Side-chain requirements for an antibody Fv against an excisionase family protein

The site on this excisionase family DNA binding protein from Intrasporangiaceae poses a mixed chemical problem. Its helices, loops and strands present aromatic and aliphatic groups alongside charges of both signs, so a binder has to cover nonpolar surface without stranding polar groups. All structures and changes in binding described here are computational predictions, not measurements.

Target sequence: MGLLMASRLDDLFAPYGEHLTTKELGEIFGVSEPTVRRWLASGVIPAYKVGTSWVILAAEVRDWMEEQRNQ

Starting Fv: VH: QVQLVQSGAEVKKPGSSVKVSCKASGGHVYDYKLSWVRQAPGQGLEWMGWILPFLGSTNYAQKFQGRVIITADESSNTAYMELNSLKSEDTAVYYCAKNNAVETGGGILEPIQALAIWGQGTMVTVSS VL: DIVLTQTPLSLPVSLGDQASISCRSSQSLQDKKGNNRLHWYLQKPGQSPKLLIYKVSNRLSGVPDRFSGSGSGTDFTLKISRVEAEDLGVYFCSQNLNNKRRTFGAGTKLELK

This is the structural model for those sequences.
Amino acid sequence: MGLLMASRLDDLFAPYGEHLTTKELGEIFGVSEPTVRRWLASGVIPAYKVGTSWVILAAEVRDWMEEQRNQ
Amino acid sequence: QVQLVQSGAEVKKPGSSVKVSCKASGGHVYDYKLSWVRQAPGQGLEWMGWILPFLGSTNYAQKFQGRVIITADESSNTAYMELNSLKSEDTAVYYCAKNNAVETGGGILEPIQALAIWGQGTMVTVSS
Amino acid sequence: DIVLTQTPLSLPVSLGDQASISCRSSQSLQDKKGNNRLHWYLQKPGQSPKLLIYKVSNRLSGVPDRFSGSGSGTDFTLKISRVEAEDLGVYFCSQNLNNKRRTFGAGTKLELK
Repeated sequence: MGLLMASRLDDLFAPYGEHLTTKELGEIFGVSEPTVRRWLASGVIPAYKVGTSWVILAAEVRDWMEEQRNQ
Repeated sequence: QVQLVQSGAEVKKPGSSVKVSCKASGGHVYDYKLSWVRQAPGQGLEWMGWILPFLGSTNYAQKFQGRVIITADESSNTAYMELNSLKSEDTAVYYCAKNNAVETGGGILEPIQALAIWGQGTMVTVSS
Repeated sequence: DIVLTQTPLSLPVSLGDQASISCRSSQSLQDKKGNNRLHWYLQKPGQSPKLLIYKVSNRLSGVPDRFSGSGSGTDFTLKISRVEAEDLGVYFCSQNLNNKRRTFGAGTKLELK
């Protein structure tokens, strides 16, 4: 899985709404839902834990991925 | 509980290279954004770069661009920092560090965006 | 790169004193969400730096409440209400605003008179 360019990030997120499920985030990253849950728990991906649930905002994940792009 | 354990001290000649390792325990190195920070004797902290292995991304401080290579190896659960063309000015303690997990406590919890967990440091001495 | 200027560089105290350390940024540290991306670390002699406070005022778990952070934009302050012996060392501010490059202040050495 390679680094995505900014314009390609818009295309990647286009099928999804403002809020992402953990399954949808897995589809975006091309990984299993258990892997996504591990990454969310590690604190590296912008998301909010409210009780036992994750609140994942598509725009924040997109902006965060853009910030991680190689220079 | 994640711990970062670094390789031992090294003595190098000018013009050579050094590769410092940072092994994770209690977690997976591929799940982290790992930074390298150095500190010359009696001096402050200097950020060198980071790696985010699962996205295949790196970013290097401009001062080190072209001389530093940061990598991660999933099978050994270890990150590496290689610094080339060493000069005496590169004598320093080199640290690896990572962001922590989401904070716990009332309300909405989000990732800590600061370097919360640090390795013990690796002294690299460059002398002729 | 964003320059962080700490004052003072050396802060002699007696135990029990209040200490105040300033960090000023060459540009605003406020991100798009309104968070100021300024953090405080303590490095005790012979040890790795340890995170104390993230995003201006949030104490990491286990950090005593005698430590408090404040400020916004370009001006930030770390205060210690009553200095204890274990608080001695060098304090660094650090930022990670909007770019991929983190910077640190030069440090403030909190030391006994």

Numbering is sequential along each chain and follows no antibody scheme. Binder residues are marked heavy or light, and all others belong to the target. In the starting design, heavy L52, F54 and L55 of CDR-H2 cover a hydrophobic patch formed by target F29, W39, V44, I45 and W64. Heavy D31 pairs with target R38, CDR-H3 runs alongside target Y48 and K49, and light K33 pairs with target E60. Each variant is made from the current lead, initially this design, and compared with it.

With heavy A101->M/heavy P111->T/light N98->Q, computed binding goes up sharply. In CDR-H3, heavy A101 only grazes the target, whereas methionine reaches G43 and W54. Heavy P111 rests on G43 alone, while threonine also packs against I45 and P46 and hydrogen bonds to the backbone of I45 and A47. Its link to A47 includes a main-chain pairing, and threonine supplies both the amide NH and the hydroxyl that proline lacks. Light Q98 in CDR-L3 adds contact with E67.

Nearby, heavy K98 and N99 gain hydrogen bonds to the target backbone at S42 and G43, and heavy I108 meets V50, although heavy H28 and T58 lose their holds on R38 and N70. A closer fit of CDR-H3 probably explains the gain, but no single swap can be credited. All three pass into the current lead.

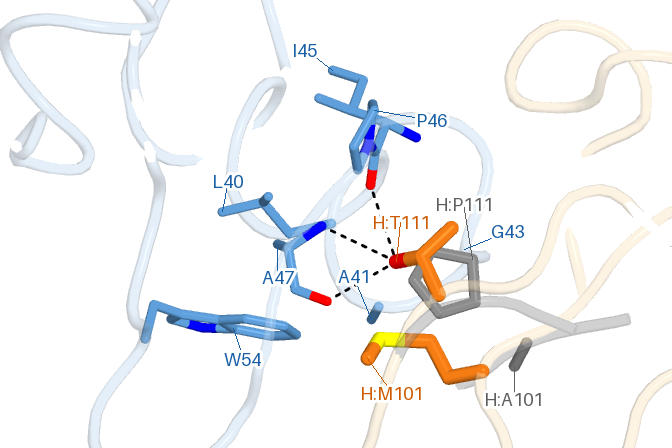
Heavy P111->T and heavy A101->M near target G43, I45, P46, A47 and W54, with old side chains in gray, new ones in orange and target residues in blue. The close-ups each come from a single predicted structure, whose polar contacts are dashed; the discussion ignores those that don't recur across predictions.

Heavy L109->M/heavy Q113->M/light K32->F leaves predicted affinity about the same. Methionine at heavy 109 reproduces both the packing and the main-chain hydrogen bond that leucine makes with K49. Heavy M113 settles against P46, where glutamine only brushes V44 and W64. Light F32 gives up the lysine's salt bridges to D63 and E66, which suggests that they are worth little or that the new packing offsets them. The swaps are not kept.

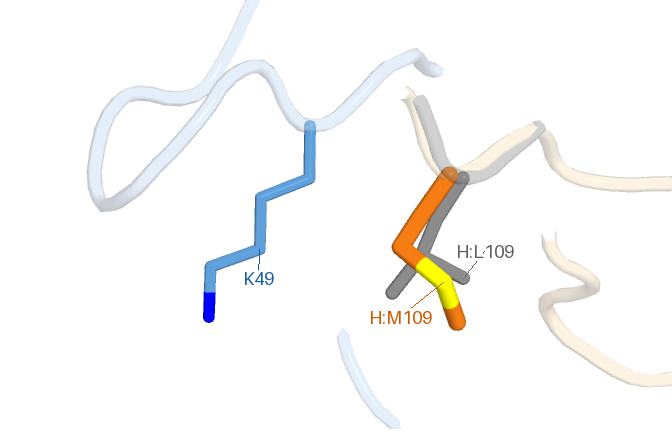
Heavy L109->M beside target K49.

The variant heavy H28->K/heavy D31->F/heavy L109->I is a much poorer predicted binder. No reliable pose emerges, so only the former contacts can guide interpretation. In CDR-H1, heavy D31 forms a salt bridge with R38 and hydrogen bonds with W39 and S42, and phenylalanine has no carboxylate to offer. Lysine at heavy 28 could add repulsion near the same arginine, while isoleucine at heavy 109 alters the residue paired with K49. Any of these could contribute, and the current lead stands.

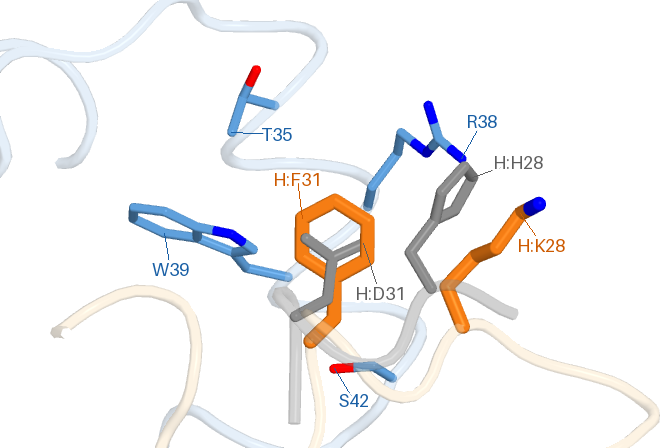
Heavy D31->F and heavy H28->K near target T35, R38, W39 and S42.

Heavy H28->V/heavy L52->I/light K33->G is predicted to be tolerated, with no clear gain. Valine loses the histidine's marginal contact with R38. Heavy I52 stays against Q68 but leaves W64, as does heavy F54, while heavy N59 gains a hydrogen bond to the backbone of Q71. Glycine at light 33 removes salt bridges to E60 and D63, so these CDR-L1 charge pairs also look dispensable. The current lead is unchanged.

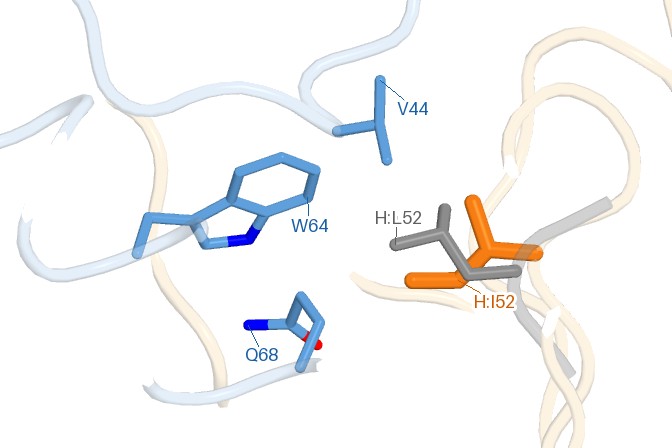
Heavy L52->I beside target V44, W64 and Q68.

Predicted affinity decreases steeply with heavy L52->K/heavy S57->L/light Q98->R, and the variant is dropped. Heavy K52 trades the leucine's packing on W64 and Q68 for a hydrogen bond to Q68. Heavy K33 loses its own bond to Q68, and heavy L55 comes away from F29 and W64. Heavy L57 is as peripheral as the serine, and light R98 leaves E67 for a faint contact with Q71. A charge at the edge of the hydrophobic patch is a plausible cause, though it is not tested alone.

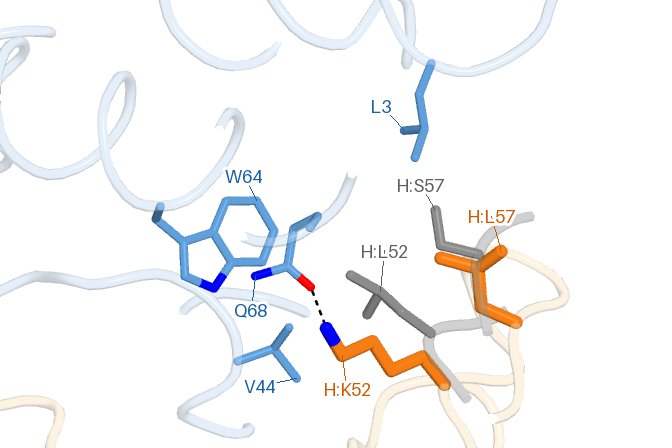
Heavy L52->K and heavy S57->L near target V44, W64 and Q68.

Heavy L52->H/heavy L109->W is expected to be a far weaker binder. Histidine packs on V44 and W64 and no longer on Q68, while heavy F54 loses V44 and W64 and heavy L55 loses F29. The ring appears to disturb its neighbours' fit in the patch. Tryptophan at heavy 109 preserves the main-chain bond to K49 but not the packing against it. Both leucines stay in the current lead.

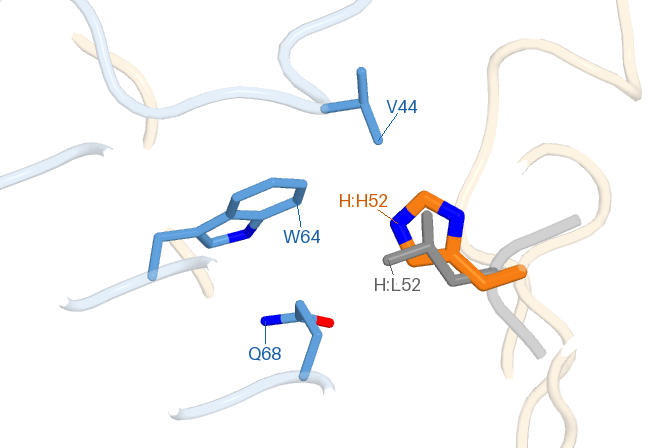
Heavy L52->H among target V44, W64 and Q68.

For heavy F54->Y/light L97->G, computed binding goes down by a wide margin. Phenylalanine sits among W39, V44 and W64, whereas tyrosine keeps W39 and shifts toward V31 and T35, perhaps because its hydroxyl is costly to bury. Heavy D31 loses its backbone bond to S42, and light K100 gains contact with E67. Light L97 has only a glancing contact with E67 to lose, but glycine could also loosen CDR-L3. Neither swap is retained.

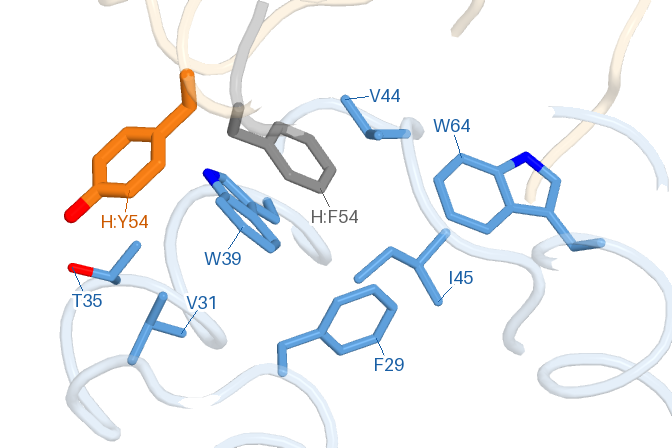
Heavy F54->Y with target F29, V31, T35, W39, V44 and W64.

Heavy E110->I/heavy Q113->R is a better predicted binder. Isoleucine packs against Y48 as glutamate does, but presents a nonpolar surface to the ring and removes a negative charge. Arginine at heavy 113 converts weak contacts with V44 and W64 into a salt bridge with E67, which neither glutamine nor methionine can form. Either change could account for the gain, which comes despite heavy T111 losing its packing on I45. This variant becomes the current lead.

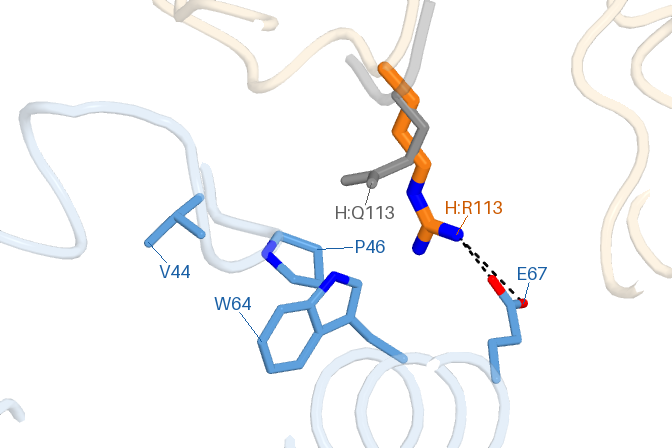
Heavy Q113->R near target V44, P46, W64 and E67.

Computed binding holds roughly steady with heavy G56->D/light K32->R. Heavy 56 makes no lasting contact as either residue. Light K32 by now only skims D63, and arginine is just as loosely associated with E66 and E67. Heavy F54 loses a contact with F29, with no evident net cost. Both positions seem marginal to the interface, and the swaps are set aside.

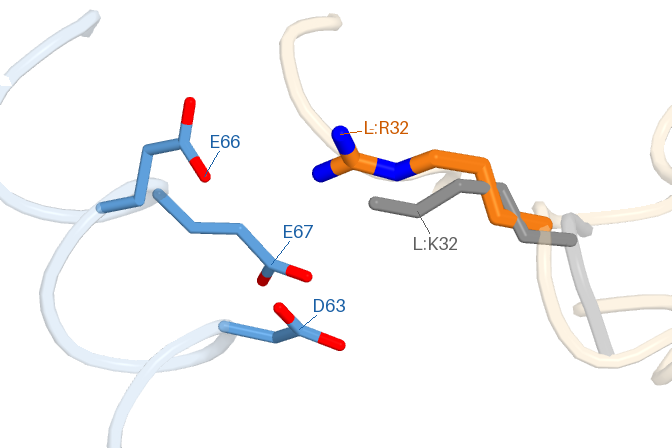
Light K32->R near target D63, E66 and E67.

Heavy K98->T/heavy M101->F/heavy T111->S is predicted to be strongly damaging. Threonine at heavy 98 loses the lysine's hydrogen bond to the S42 backbone, presumably for lack of reach. Serine at heavy 111 keeps the bonds to I45 and A47 but, without the methyl group, no longer packs on P46. Heavy F101 touches L40, A41 and G43 in addition to W54, so broader contact there does not rescue the variant and may itself crowd the loop. The current lead is retained.

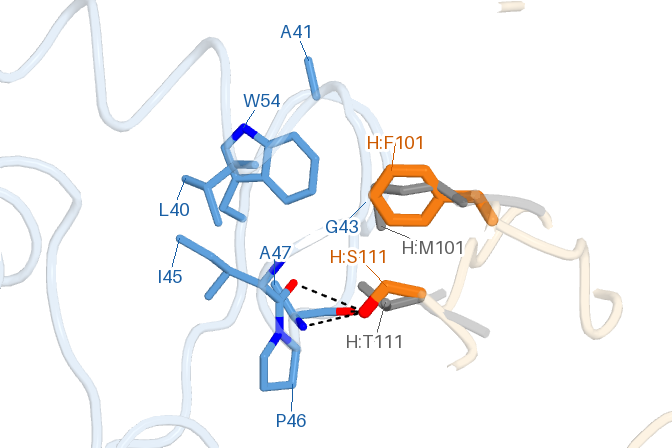
Heavy M101->F and heavy T111->S with target L40, A41, G43, I45, P46, A47 and W54.

With heavy M101->G/heavy L109->I, predicted affinity decreases greatly, and the Fv cannot be placed with confidence. Glycine removes the side chain that lies against W54 and makes CDR-H3 more flexible. Isoleucine moves a branch closer to the backbone that pairs with K49. The two effects cannot be separated, and neither swap is carried forward.

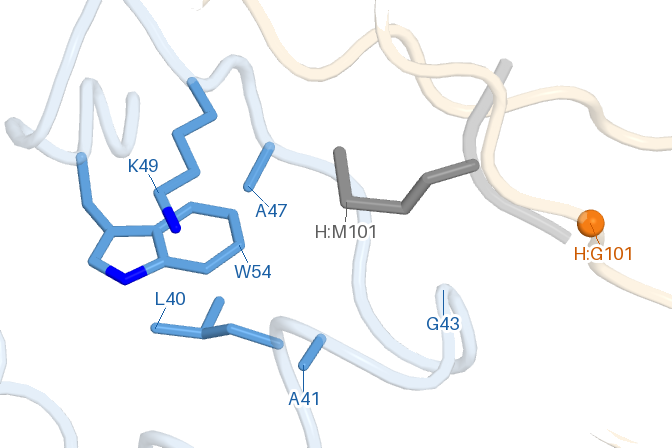
Heavy M101->G, laid onto the earlier design's pose, near target G43, K49 and W54.

The pair heavy K98->R/heavy N99->K makes computed binding go down heavily. Again the pose is uncertain. The original residues hydrogen bond to the target backbone at S42 and G43, and such bonds depend on reach and direction. Larger side chains, with adjacent positive charges, may be unable to reproduce that geometry. The current lead keeps its lysine and asparagine.

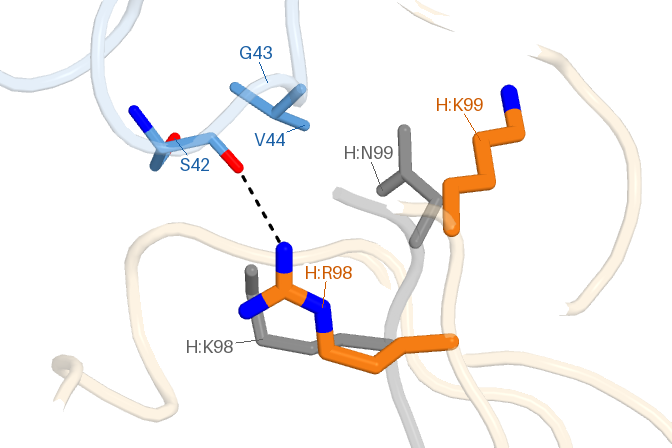
Heavy N99->K and heavy K98->R beside target S42, G43 and V44.

Heavy Y32->S/heavy K33->Q/light Q98->Y is expected to be a much weaker binder and yields no dependable structure. In the current lead, heavy Y32 packs on S42, heavy K33 hydrogen bonds to Q68 and light Q98 lies against E67. Serine removes the ring, glutamine shortens and neutralizes the donor, and tyrosine adds bulk beside the acid. Which change matters most is unresolved, and all are discarded.

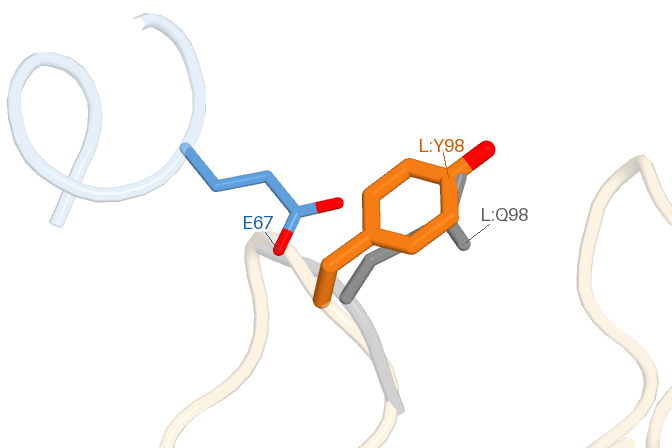
Light Q98->Y, laid onto the earlier design's pose, beside target E67.

Predicted affinity increases with heavy H28->I/heavy A116->L. Isoleucine packs on R38, which histidine barely reaches and the earlier valine misses, consistent with a slightly longer aliphatic group meeting the arginine's hydrocarbon stem. Heavy 116 has no stable target contact as alanine or leucine, so any contribution from it is probably indirect. Heavy D31 loses its backbone bond to S42, which therefore seems nonessential. Both swaps enter the current lead.

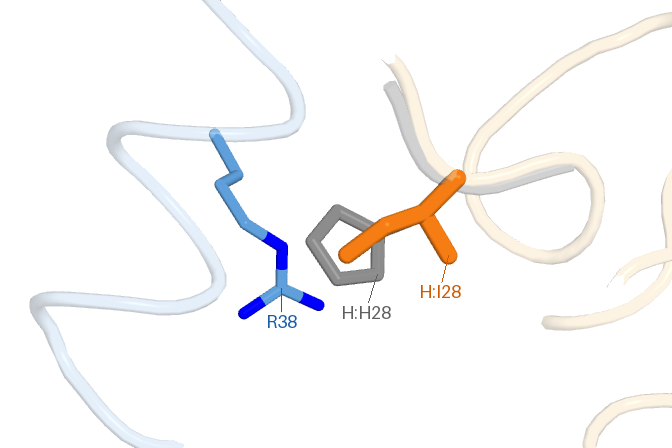
Heavy H28->I beside target R38.

Heavy L52->Y/heavy L109->I is a far poorer predicted binder, and it is not adopted. There is no trustworthy pose to inspect. Tyrosine may be too large for the leucine's place against W64 and Q68. Every variant containing heavy I109 lacks a reliable pose, which casts suspicion on that swap, but it always comes with other plausible causes.

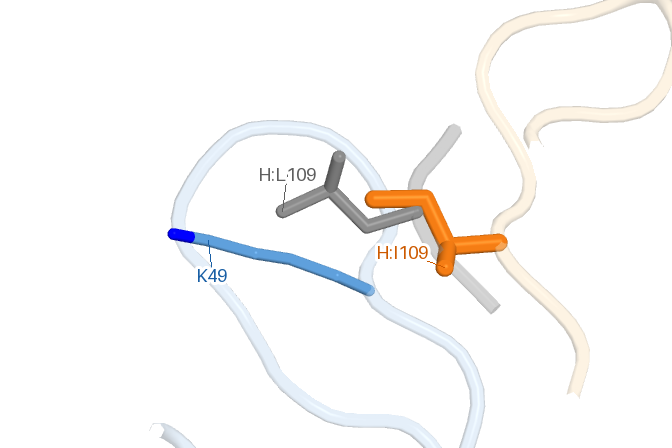
Heavy L109->I beside target K49.

The best design overall carries heavy H28->I/A101->M/E110->I/P111->T/Q113->R/A116->L and light N98->Q. It is a far better predicted binder than the starting Fv, and its interface is modelled with confidence.

Final Fv: VH: QVQLVQSGAEVKKPGSSVKVSCKASGGIVYDYKLSWVRQAPGQGLEWMGWILPFLGSTNYAQKFQGRVIITADESSNTAYMELNSLKSEDTAVYYCAKNNMVETGGGILITIRALLIWGQGTMVTVSS VL: DIVLTQTPLSLPVSLGDQASISCRSSQSLQDKKGNNRLHWYLQKPGQSPKLLIYKVSNRLSGVPDRFSGSGSGTDFTLKISRVEAEDLGVYFCSQNLQNKRRTFGAGTKLELK

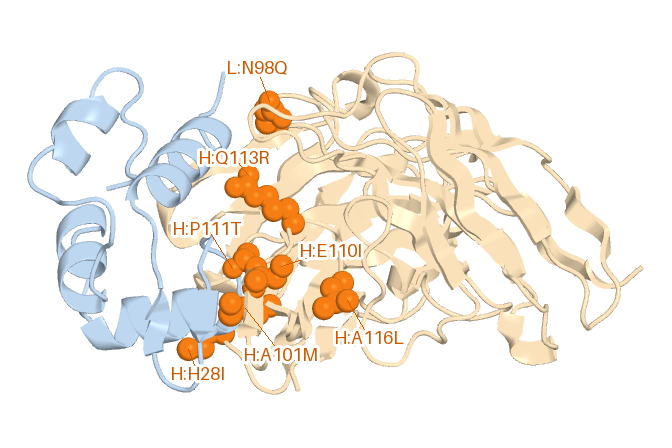
The whole final complex, with the target in pale blue, the binder in pale orange and side chains that differ from the start as orange spheres.

The predictions favor a binder that covers the target's hydrophobic patch and follows its backbone from S42 to K49, although swaps made in groups leave individual assignments tentative. The patch around F29, W39, V44, I45 and W64 suits heavy F54 and L55, with leucine or isoleucine at heavy 52. The backbone stretch suits the hydrogen bond donors heavy K98, N99 and T111, the last also packing on P46. Nonpolar side chains fit alongside it: heavy M101 against W54, heavy I108 against V50, heavy I110 against Y48, and leucine or methionine at heavy 109 against K49. Target R38 is well served by heavy D31 and I28, S42 by heavy Y32, E67 by heavy R113 and light Q98, and Q68 by heavy K33.

The predictions argue against a charged or aromatic residue at heavy 52, tyrosine at heavy 54, isoleucine or tryptophan at heavy 109, and glycine or phenylalanine at heavy 101. They also disfavor variants that give up the carboxylate at heavy 31 or replace the residues bonded to the target backbone. The positive charges at light 32 and 33 appear largely optional.